Target, 50S ribosomal protein L29 from Acidobacteriota (possibly a single domain of it): MAFMGGSAYAMANSLTDGYILPSPVNLKRLTTEELRELQFEVEKLLRDLRGIIPDQADSLALQKRNQRLMRLQQALSVIASFASLRARGRA
Starting antibody Fv, heavy chain then light chain, each numbered sequentially from 1: VH: EVQLVESGGGLVQPGGSLRLSCAASGYTFSSYTMNWVRQAPGKGLEWVGDISPGDGSTNYNQNFKDRFTISRDKSKNTAYLQMNSLRAEDTAVYYCAREDDIDGYTGALDYWGQGTLVTVSS VL: DIQMTQSPSSLSASVGDRVTITCRASESLSFHGFIDLNWFQQKPGKAPKLLIYSASSLQSGVPSRFSGSGSGTDFTLTISSLQPEDFATYYCHQVLLLPYAFGQGTKVEIK

In silico complex, binder last:
């Protein structure tokens, strides 16, 4: 399977933590179904993270949460755009 | 430091088979996608296919998918191109080339082997 | 599949000339800040050598007279002052989508 980290779940977590960036290089080798699986896992992580109520006095935790949200939102945008691009090009 | 060395080329009759090797050194073999690219005499470059480092998954130019198979042996740091049902139009220099995908940004073919010539002739 | 078209197919120039080679993709190669277009130089009997990656980034060890520009579908490789060792064929190469594609090549000859 082409997922970095061996699964869609592992790849999504690596994207969340910033170990990898979403890019054509790591997306183009995913099949259409694999790309859909990755999108699902990223969406799930985003929903889960949004549901966490942080301690407002813990500024470091708030900053880490914001960074992870930003990474997930960017990843979702890139994945969705790439899937659309490939569908139009019949890649 | 990084070196790629192709071998296994030669003269083969139409309908025959040949296995090419690409021996890699000077880097972590399993971390970089390996590509096969060919060039017929006097012609341009044509992508044949690739193999992903960790799981051995492959992608092919559809013109070759049914006749060519890419594989690797991680213990030998070597990629292979098995070519079957060879035709005269498969006569070319075959290169292996490393893809820079370690940071997920470029996809550039940054290191190439010297090439190995395959001649398909009766 | 993405097709890559180079022009001209060949050219002749004198040492010291500014040389421009163009490459056009059938689809935009610009994607979320990535521009997945590379340039290669190939001398007779030798393997291709990477010159430019990501449309405009100069590969280590490549002389600064080589430069790349462009985005979207139109790209240019420029040699600011042609040298005798620049006699070669130049290829553009897209790495946005599989299957990868090379341009047909541009042969540069020294007068």
């Amino acid at each position: 399977m082409a997922f970095m980290g061996g699964s869609a779940y592992a790849m999504a977590n690596s994207l969340t933590d910033g170990y990898i960036l979403p890019s054509p290089v790591n997306l183009k080798r995913l099949t259409t179904e694999e790309l859909r699986e990755l999108q699902f896992e990223v969406e799930k992580l985003l929903r889960d993270l949004r549901g966490i109520i942080p301690d407002q006095a813990d500024s470091l935790a708030l900053q880490k949460r914001n960074q992870r949200l930003m990474r997930l939102q960017q990843a979702l945008s890139v994945i969705a755009s790439f899937a659309s691009l490939r569908a139009r090009g019949r890649a | 430091e990084v070196q790629l060395v192709e071998s296994g080329g030669g003269l083969v009759q139409p309908g025959g088979s040949l296995r090419l090797s690409c021996a890699a050194s000077g880097y972590t073999f399993s971390s970089y996608t390996m590509n096969w690219v060919r060039q017929a005499p006097g012609k341009g470059l044509e992508w044949v296919g690739d193999i992903s480092p960790g799981d051995g998954s492959t992608n092919y130019n559809q013109n070759f998918k049914d006749r060519f198979t890419i594989s690797r042996d991680k213990s030998k740091n070597t990629a292979y191109l098995q070519m079957n049902s060879l035709r005269a139009e498969d006569t070319a220099v075959y290169y292996c080339a490393r893809e820079d995908d370690i940071d997920g940004y470029t996809g550039a073919l940054d290191y190439w082997g010297q090439g190995t010539l395959v001649t398909v002739s009766s | 599949d993405i097709q890559m078209t180079q022009s001209p197919s060949s050219l002749s120039a004198s040492v010291g000339d500014r040389v421009t080679i163009t490459c056009r993709a059938s689809e935009s190669l610009s994607f979320h800040g990535f521009i997945d277009l590379n340039w290669f130089q190939q001398k007779p009997g030798k393997a291709p050598k990477l010159l430019i990656y990501s449309a405009s980034s100069l590969q280590s060890g490549v002389p600064s007279r080589f430069s790349g520009s462009g985005s979207g579908t139109d790209f240019t490789l420029t040699i600011s002052s042609l040298q005798p060792e620049d006699f070669a064929t130049y290829y553009c190469h897209q790495v946005l989508l599989l299957p990868y594609a090379f341009g047909q090549g541009t042969k540069v000859e020294i007068k």

Structures and changes in binding alike are what a computational model predicts; none of them has been observed in an experiment.

Two heavy-chain edits are made together, Asp50→Asn in CDR-H2 and Asp101→Lys in CDR-H3. In the starting antibody, Asp50 has no steady contact with the target, while Asp101 packs against the target's Val25. Does the double variant bind the target less well than the reference, which for now is the starting antibody?

Yes, far less well, by prediction. The model no longer settles on a reliable placement for either new residue, so there are no new contacts to interpret. A plausible reason is charge: the target has Lys28 and Arg29 close by, and the pair of edits removes two negative charges and adds a positive one. Which edit does more harm can't be told from the pair. The reference is unchanged.

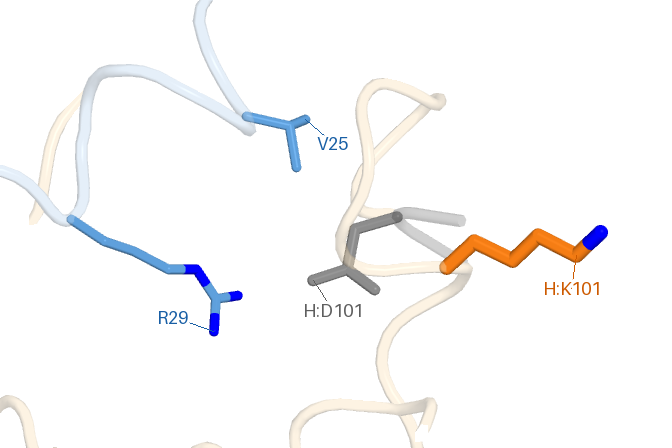
Close-up of heavy Asp101→Lys, with the old side chain in gray, the new one in orange and the target's Val25 and Arg29 in blue. Dashes in these pictures mark polar contacts in a single prediction; a bond that most other predictions lack is treated as absent in the text.

Next comes a single edit in CDR-L1, light Asp36→Leu. The aspartate only grazes the target's Pro24. Does this edit improve binding to the target?

Yes, the model predicts better binding. Leu36 now packs against Pro24, where the aspartate made only a glancing contact. The likely reason is that a nonpolar side chain suits a proline surface better than a charged one does. Because the edit is made alone, the predicted gain belongs to it. Leu36 is carried forward, and the reference now includes it.

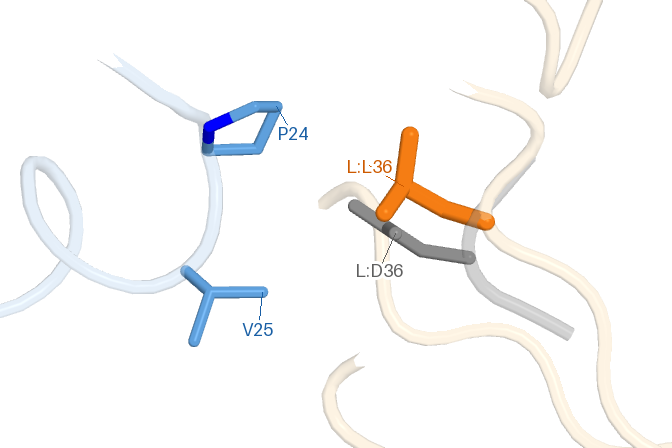
Close-up of light Asp36→Leu beside the target's Pro24 and Val25.

Predict the consequence for target engagement of combining heavy Glu99→Asp, in CDR-H3, with light Phe31→Asn, in CDR-L1. Glu99 forms a salt bridge with the target's Lys28. Phe31 lies against five target residues: Pro24, Val78, Ser81, Phe82 and Leu85.

Probably much weaker engagement. Neither new residue has a reliable predicted position. Aspartate keeps the negative charge on a shorter side chain, whereas asparagine swaps a large aromatic ring for a small polar group, which probably suits the mostly nonpolar surface under Phe31 poorly. The two effects are not separated here, so neither edit can be blamed alone. The reference stays as it was.

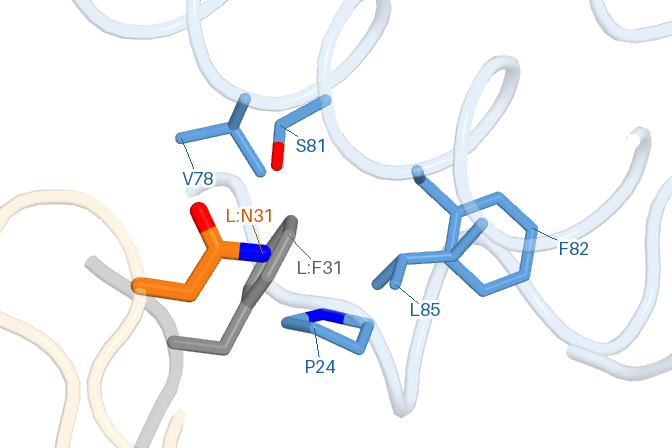
Close-up of light Phe31→Asn with the target's Pro24, Val78, Ser81, Phe82 and Leu85.

Light Phe34, also in CDR-L1, packs against the target's Ser23 and Pro24. This step makes the single edit Phe34→Leu. Does the variant bind the target less well than the reference?

No, it is predicted to bind about as well. Leu34 keeps its contact with Ser23 but loses the one with Pro24, while light Val95, which is not edited, now packs against the target's Val25. Leucine is still nonpolar and fairly large, which may be why so little changes. The reference keeps Phe34.

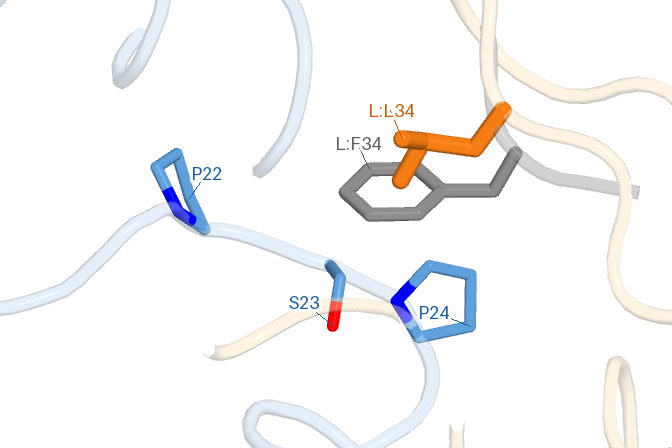
Close-up of light Phe34→Leu near the target's Pro22, Ser23 and Pro24.

Heavy Ser57, in CDR-H2, hydrogen-bonds to the target's Arg29 through both its backbone and its side chain. Does Ser57→Thr improve binding to the target?

No, the prediction is roughly neutral. Thr57 only brushes the target's Ala2 and Arg29, and both hydrogen bonds are gone from the model. Threonine has the same hydroxyl group as serine plus one extra methyl, so the swap is a mild one. Even so, the contacts do not explain why losing two hydrogen bonds should cost so little. The reference keeps Ser57.

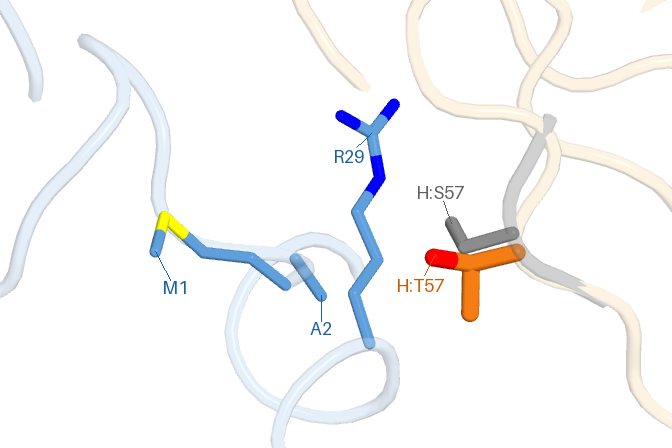
Close-up of heavy Ser57→Thr with the target's Met1, Ala2 and Arg29.

Predict the consequence of light Leu96→Phe for target engagement. Leu96 sits in CDR-L3 and packs against the target's Pro24 and Leu85.

Probably no real change in engagement, although the modelled binding pose shifts. Phe96 keeps Leu85 and gives up Pro24. Elsewhere, heavy Asp50 loses a salt bridge with the target's Lys28, light Tyr100 loses its hydrogen bond to the same lysine, and heavy Tyr105 moves from the target's Leu21 to its Met4. In partial exchange, the backbone of heavy Ser31 hydrogen-bonds to Arg29, and heavy Asp101 packs against that arginine. These gains and losses may roughly cancel. The reference keeps Leu96.

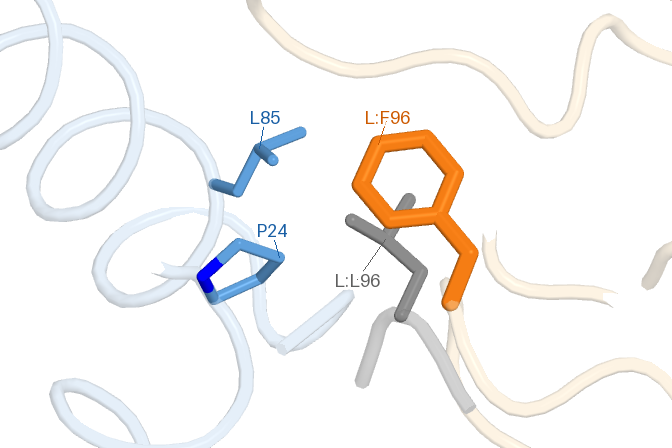
Close-up of light Leu96→Phe with the target's Pro24 and Leu85.

Light position 34 is edited again, this time Phe34→Ser. As before, the phenylalanine packs against the target's Ser23 and Pro24. Does the variant bind the target less well than the reference?

Yes, less well, according to the model. Ser34 has no steady contact with the target. Heavy Tyr105 leaves Leu21, packs against Pro24 and hydrogen-bonds through its side chain to the backbone of Pro22, while heavy Gly104 gains a backbone-to-backbone hydrogen bond with Val25. These new contacts do not appear to make up for the loss. Serine is probably too small and too polar to replace the ring, whereas leucine, at the same position, held level. The reference is unchanged.

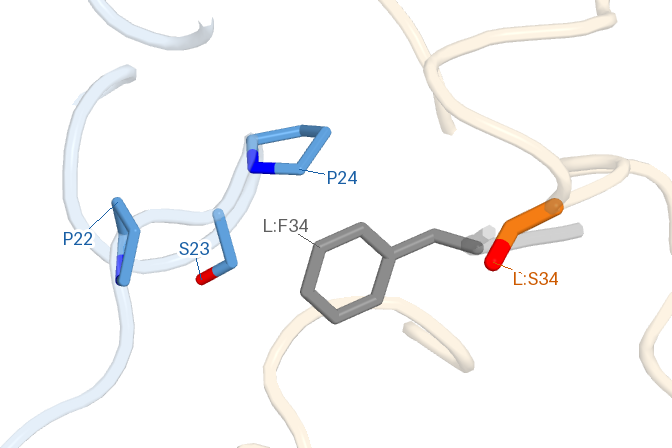
Close-up of light Phe34→Ser near the target's Pro22, Ser23 and Pro24.

Two edits come together: heavy Gly107→Ile in CDR-H3 and light Phe31→Tyr in CDR-L1. Gly107 barely reaches the target's Val25, and Phe31 covers Pro24, Val78, Ser81, Phe82 and Leu85. Does the pair improve binding to the target?

No, it is predicted to make binding worse. Taken alone, the contacts of Tyr31 look richer: it keeps all five of Phe31's and adds hydrogen bonds to Ser81 and to the backbone of Val78 and Phe82. Ile107 still barely reaches Val25. Light Glu27 also gains a salt bridge with the target's Arg88. However, heavy Tyr105 loses Leu21, light His32 no longer packs against Ser81, and light Tyr100 no longer packs against Lys28. Those losses may outweigh the gains, but the pair does not show which edit causes them. The reference stays the same.

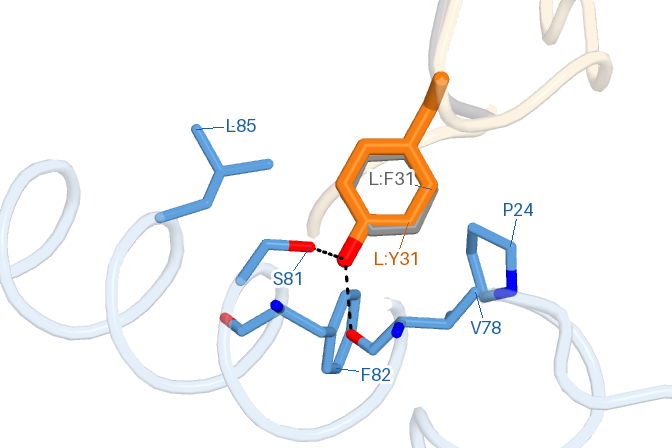
Close-up of light Phe31→Tyr with the target's Pro24, Val78, Ser81, Phe82 and Leu85.

Predict the consequence for target engagement of light Phe34→Tyr, in CDR-L1, made together with light Tyr100→Trp, in CDR-L3. Phe34 packs against the target's Ser23 and Pro24. Tyr100 packs against Lys28 and hydrogen-bonds to it.

Probably stronger engagement. Tyr34 keeps both of the old contacts, adds packing against Pro22, and hydrogen-bonds through its side chain to the backbone of Pro22. Trp100 still packs against Lys28 but without the hydrogen bond, and light Phe31 loses its contact with Val78. Tyrosine's ring and hydroxyl offer a likely reason for the gain, although the share owed to Trp100 is unknown. Both edits are carried into the reference.

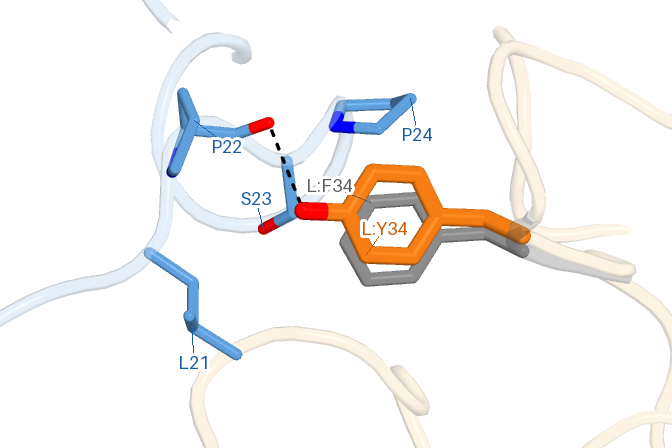
Close-up of light Phe34→Tyr with the target's Leu21, Pro22, Ser23 and Pro24.

Heavy Tyr105, in CDR-H3, packs against the target's Leu21. The next edit, Tyr105→Phe, removes only its hydroxyl group. Does the variant bind the target less well than the reference?

No, just about as well, by prediction. Phe105 packs against Leu21 as the tyrosine did. This suggests that the aromatic ring matters more here than the hydroxyl. The reference keeps Tyr105.

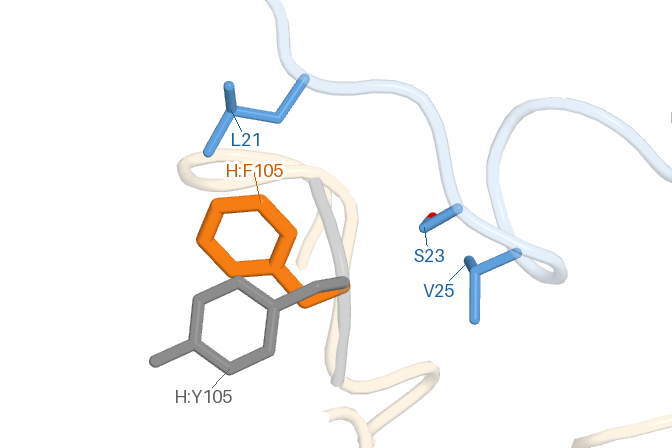
Close-up of heavy Tyr105→Phe with the target's Leu21, Ser23 and Val25.

Heavy Gly107 is edited on its own this time, to tyrosine. The glycine barely reaches the target's Val25. Does Gly107→Tyr improve binding to the target?

No, it is predicted to make binding far worse, even though Tyr107 itself packs against Val25 and Lys28. Around it, heavy Asp50 loses its salt bridge with Lys28, the backbone of heavy Gly104 loses its hydrogen bond to the target's Asn26, and light Tyr34 loses its packing against Pro22. The large side chain probably disturbs neighbors that were well placed. The reference keeps Gly107.

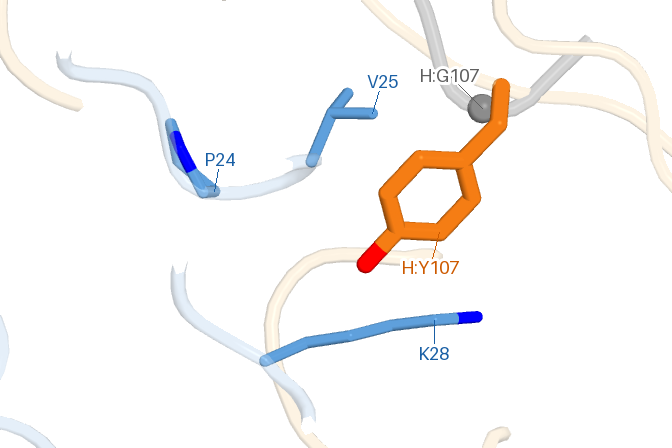
Close-up of heavy Gly107→Tyr with the target's Pro24, Val25 and Lys28.

Predict the consequence of light Tyr34→Asn for target engagement. In the current reference, Tyr34 packs against the target's Pro22, Ser23 and Pro24 and hydrogen-bonds to the backbone of Pro22.

Probably weaker engagement. Asn34 has no steady contact with the target. Heavy Tyr105 partly steps in, packing against Ser23 and Pro24 and hydrogen-bonding to the backbone of Pro22, but the backbone of heavy Gly104 loses its hydrogen bond to Asn26. Asparagine is polar, yet it lacks the ring that lay across the prolines, and that is the likely cost. Tyr34 stays in the reference.

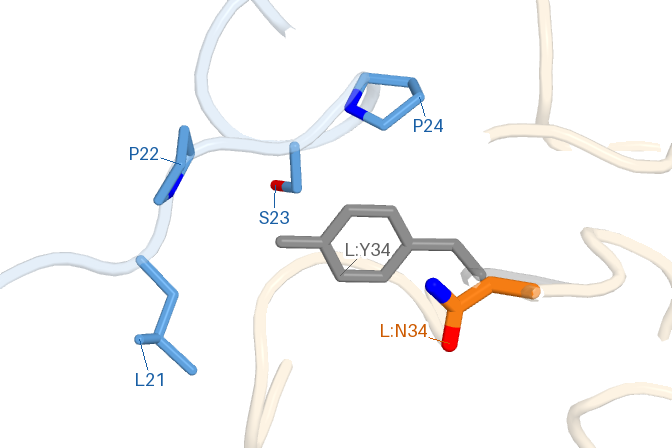
Close-up of light Tyr34→Asn with the target's Leu21, Pro22, Ser23 and Pro24.

Light Leu97, in CDR-L3, packs against the target's Phe82, Leu85 and Arg86. This step makes the single edit Leu97→Gly. Does the variant bind the target less well than the reference?

Yes, less well, in the model's estimate. Gly97 keeps no steady contact with the target. Glycine has no side chain to cover this largely nonpolar patch, which probably accounts for the loss. The reference keeps Leu97.

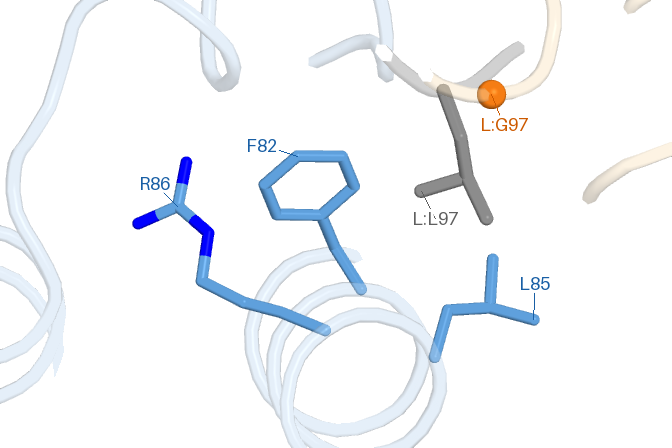
Close-up of light Leu97→Gly with the target's Phe82, Leu85 and Arg86.

Heavy Asp103→Glu, in CDR-H3, is paired with light Leu96→Ser, in CDR-L3. Asp103 just grazes the target's Leu21, while Leu96 packs against Pro24 and Leu85. Do these edits improve binding to the target?

No, binding is predicted to become far worse, and neither new residue is placed reliably. Replacing leucine with small, polar serine beside nonpolar target residues is a likely contributor, since Asp103→Glu keeps the charge. Still, the pair does not prove where the fault lies. The reference is unchanged.

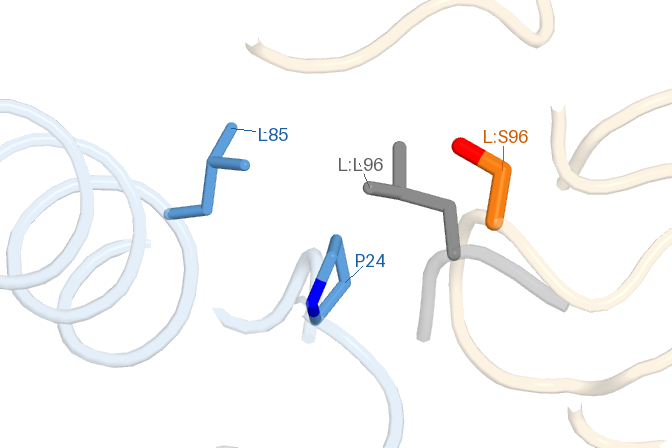
Close-up of light Leu96→Ser with the target's Pro24 and Leu85.

Predict the consequence for target engagement of two heavy-chain edits, Asn59→Val in CDR-H2 and Asp103→Tyr in CDR-H3. Asn59 barely touches the target's Lys28 and Arg29, and Asp103 barely touches Leu21.

Probably stronger engagement. Val59 now packs against Arg29, Tyr103 still only grazes Leu21, and light Trp100 gains packing against Val25. The added nonpolar contact at position 59 may help, but the two edits are not separated, and the contacts say little about what Tyr103 contributes. Both are carried into the reference.

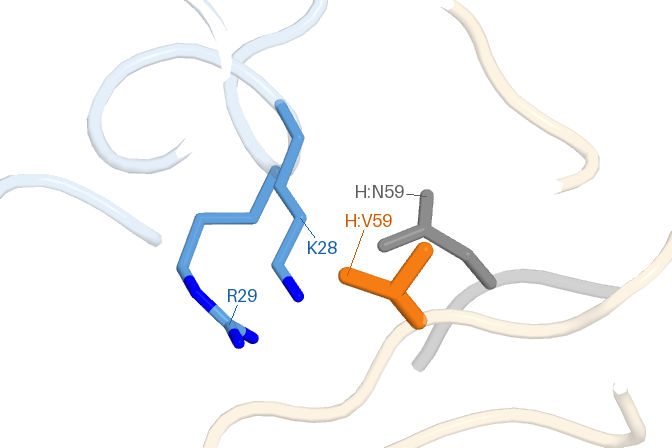
Close-up of heavy Asn59→Val with the target's Lys28 and Arg29.

Heavy Gly104→Val, in CDR-H3, is combined with light Phe31→His, in CDR-L1. Gly104 uses its backbone to hydrogen-bond to the target's Ser23 and Asn26. Phe31 packs against Pro24, Ser81, Phe82 and Leu85. Does the double variant bind the target less well than the reference?

Yes, less well, as modelled. Val104 merely brushes Asn26. His31 loses Leu85 but hydrogen-bonds through its side chain to the backbone of Val78. Light His32 trades its packing against Ser81 for a hydrogen bond to Ser77, and light Val95 gains Val25, while light Tyr34 loses both its packing and its hydrogen bond at Pro22. The lost contacts probably outweigh the new ones, though the blame cannot be divided between the edits. The reference stands.

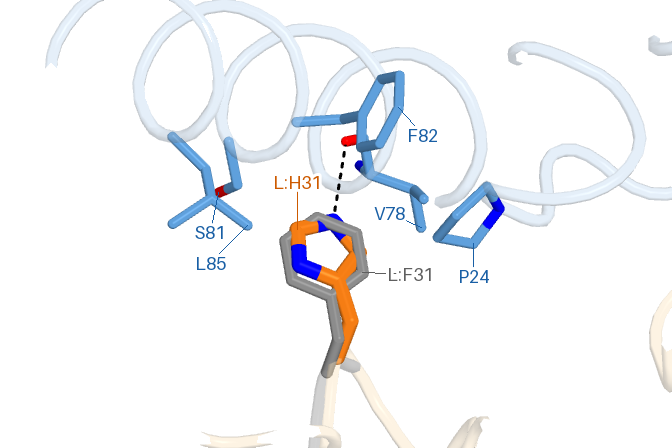
Close-up of light Phe31→His with the target's Pro24, Val78, Ser81, Phe82 and Leu85.

The overall best is therefore the reference with heavy Asn59→Val and Asp103→Tyr and light Asp36→Leu, Phe34→Tyr and Tyr100→Trp, predicted to bind far better than the starting antibody: VH: EVQLVESGGGLVQPGGSLRLSCAASGYTFSSYTMNWVRQAPGKGLEWVGDISPGDGSTVYNQNFKDRFTISRDKSKNTAYLQMNSLRAEDTAVYYCAREDDIYGYTGALDYWGQGTLVTVSS VL: DIQMTQSPSSLSASVGDRVTITCRASESLSFHGYILLNWFQQKPGKAPKLLIYSASSLQSGVPSRFSGSGSGTDFTLTISSLQPEDFATYYCHQVLLLPWAFGQGTKVEIK

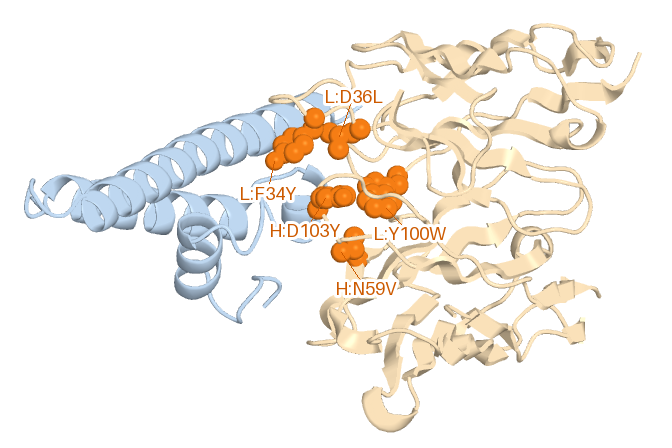
The whole final complex, with the target in pale blue, the binder in pale orange and the side chains that differ from the start as orange spheres.

What does this target want from a binder? The predictions favor a nonpolar light-chain surface against Pro24, Phe82 and Leu85. Leucine at light 36 and 97 is supported by single edits. Light 96 accepts leucine or phenylalanine, while serine there was tried only in a pair that fared far worse. Light 31 favors phenylalanine: asparagine, tyrosine and histidine all accompanied losses, but never alone. Light 34 wants a sizeable side chain, with tyrosine in the best design; serine and asparagine both weaken predicted binding.

On the heavy chain, the predictions favor keeping the acids at 50 and 99, which form salt bridges with the target's basic Lys28 and Arg29, though each was tested only alongside another edit. An aromatic ring suits position 105, with or without a hydroxyl. Glycine is the safer choice at 107, where tyrosine alone is strongly unfavorable, and perhaps at 104. Valine at heavy 59 and tyrosine at heavy 103 are favored as a pair, and tryptophan at light 100 alongside Tyr34. What to avoid is small or polar replacements in the nonpolar patch, added positive charge near Lys28 and Arg29, and bulk at heavy 107, even when it brings new contacts of its own.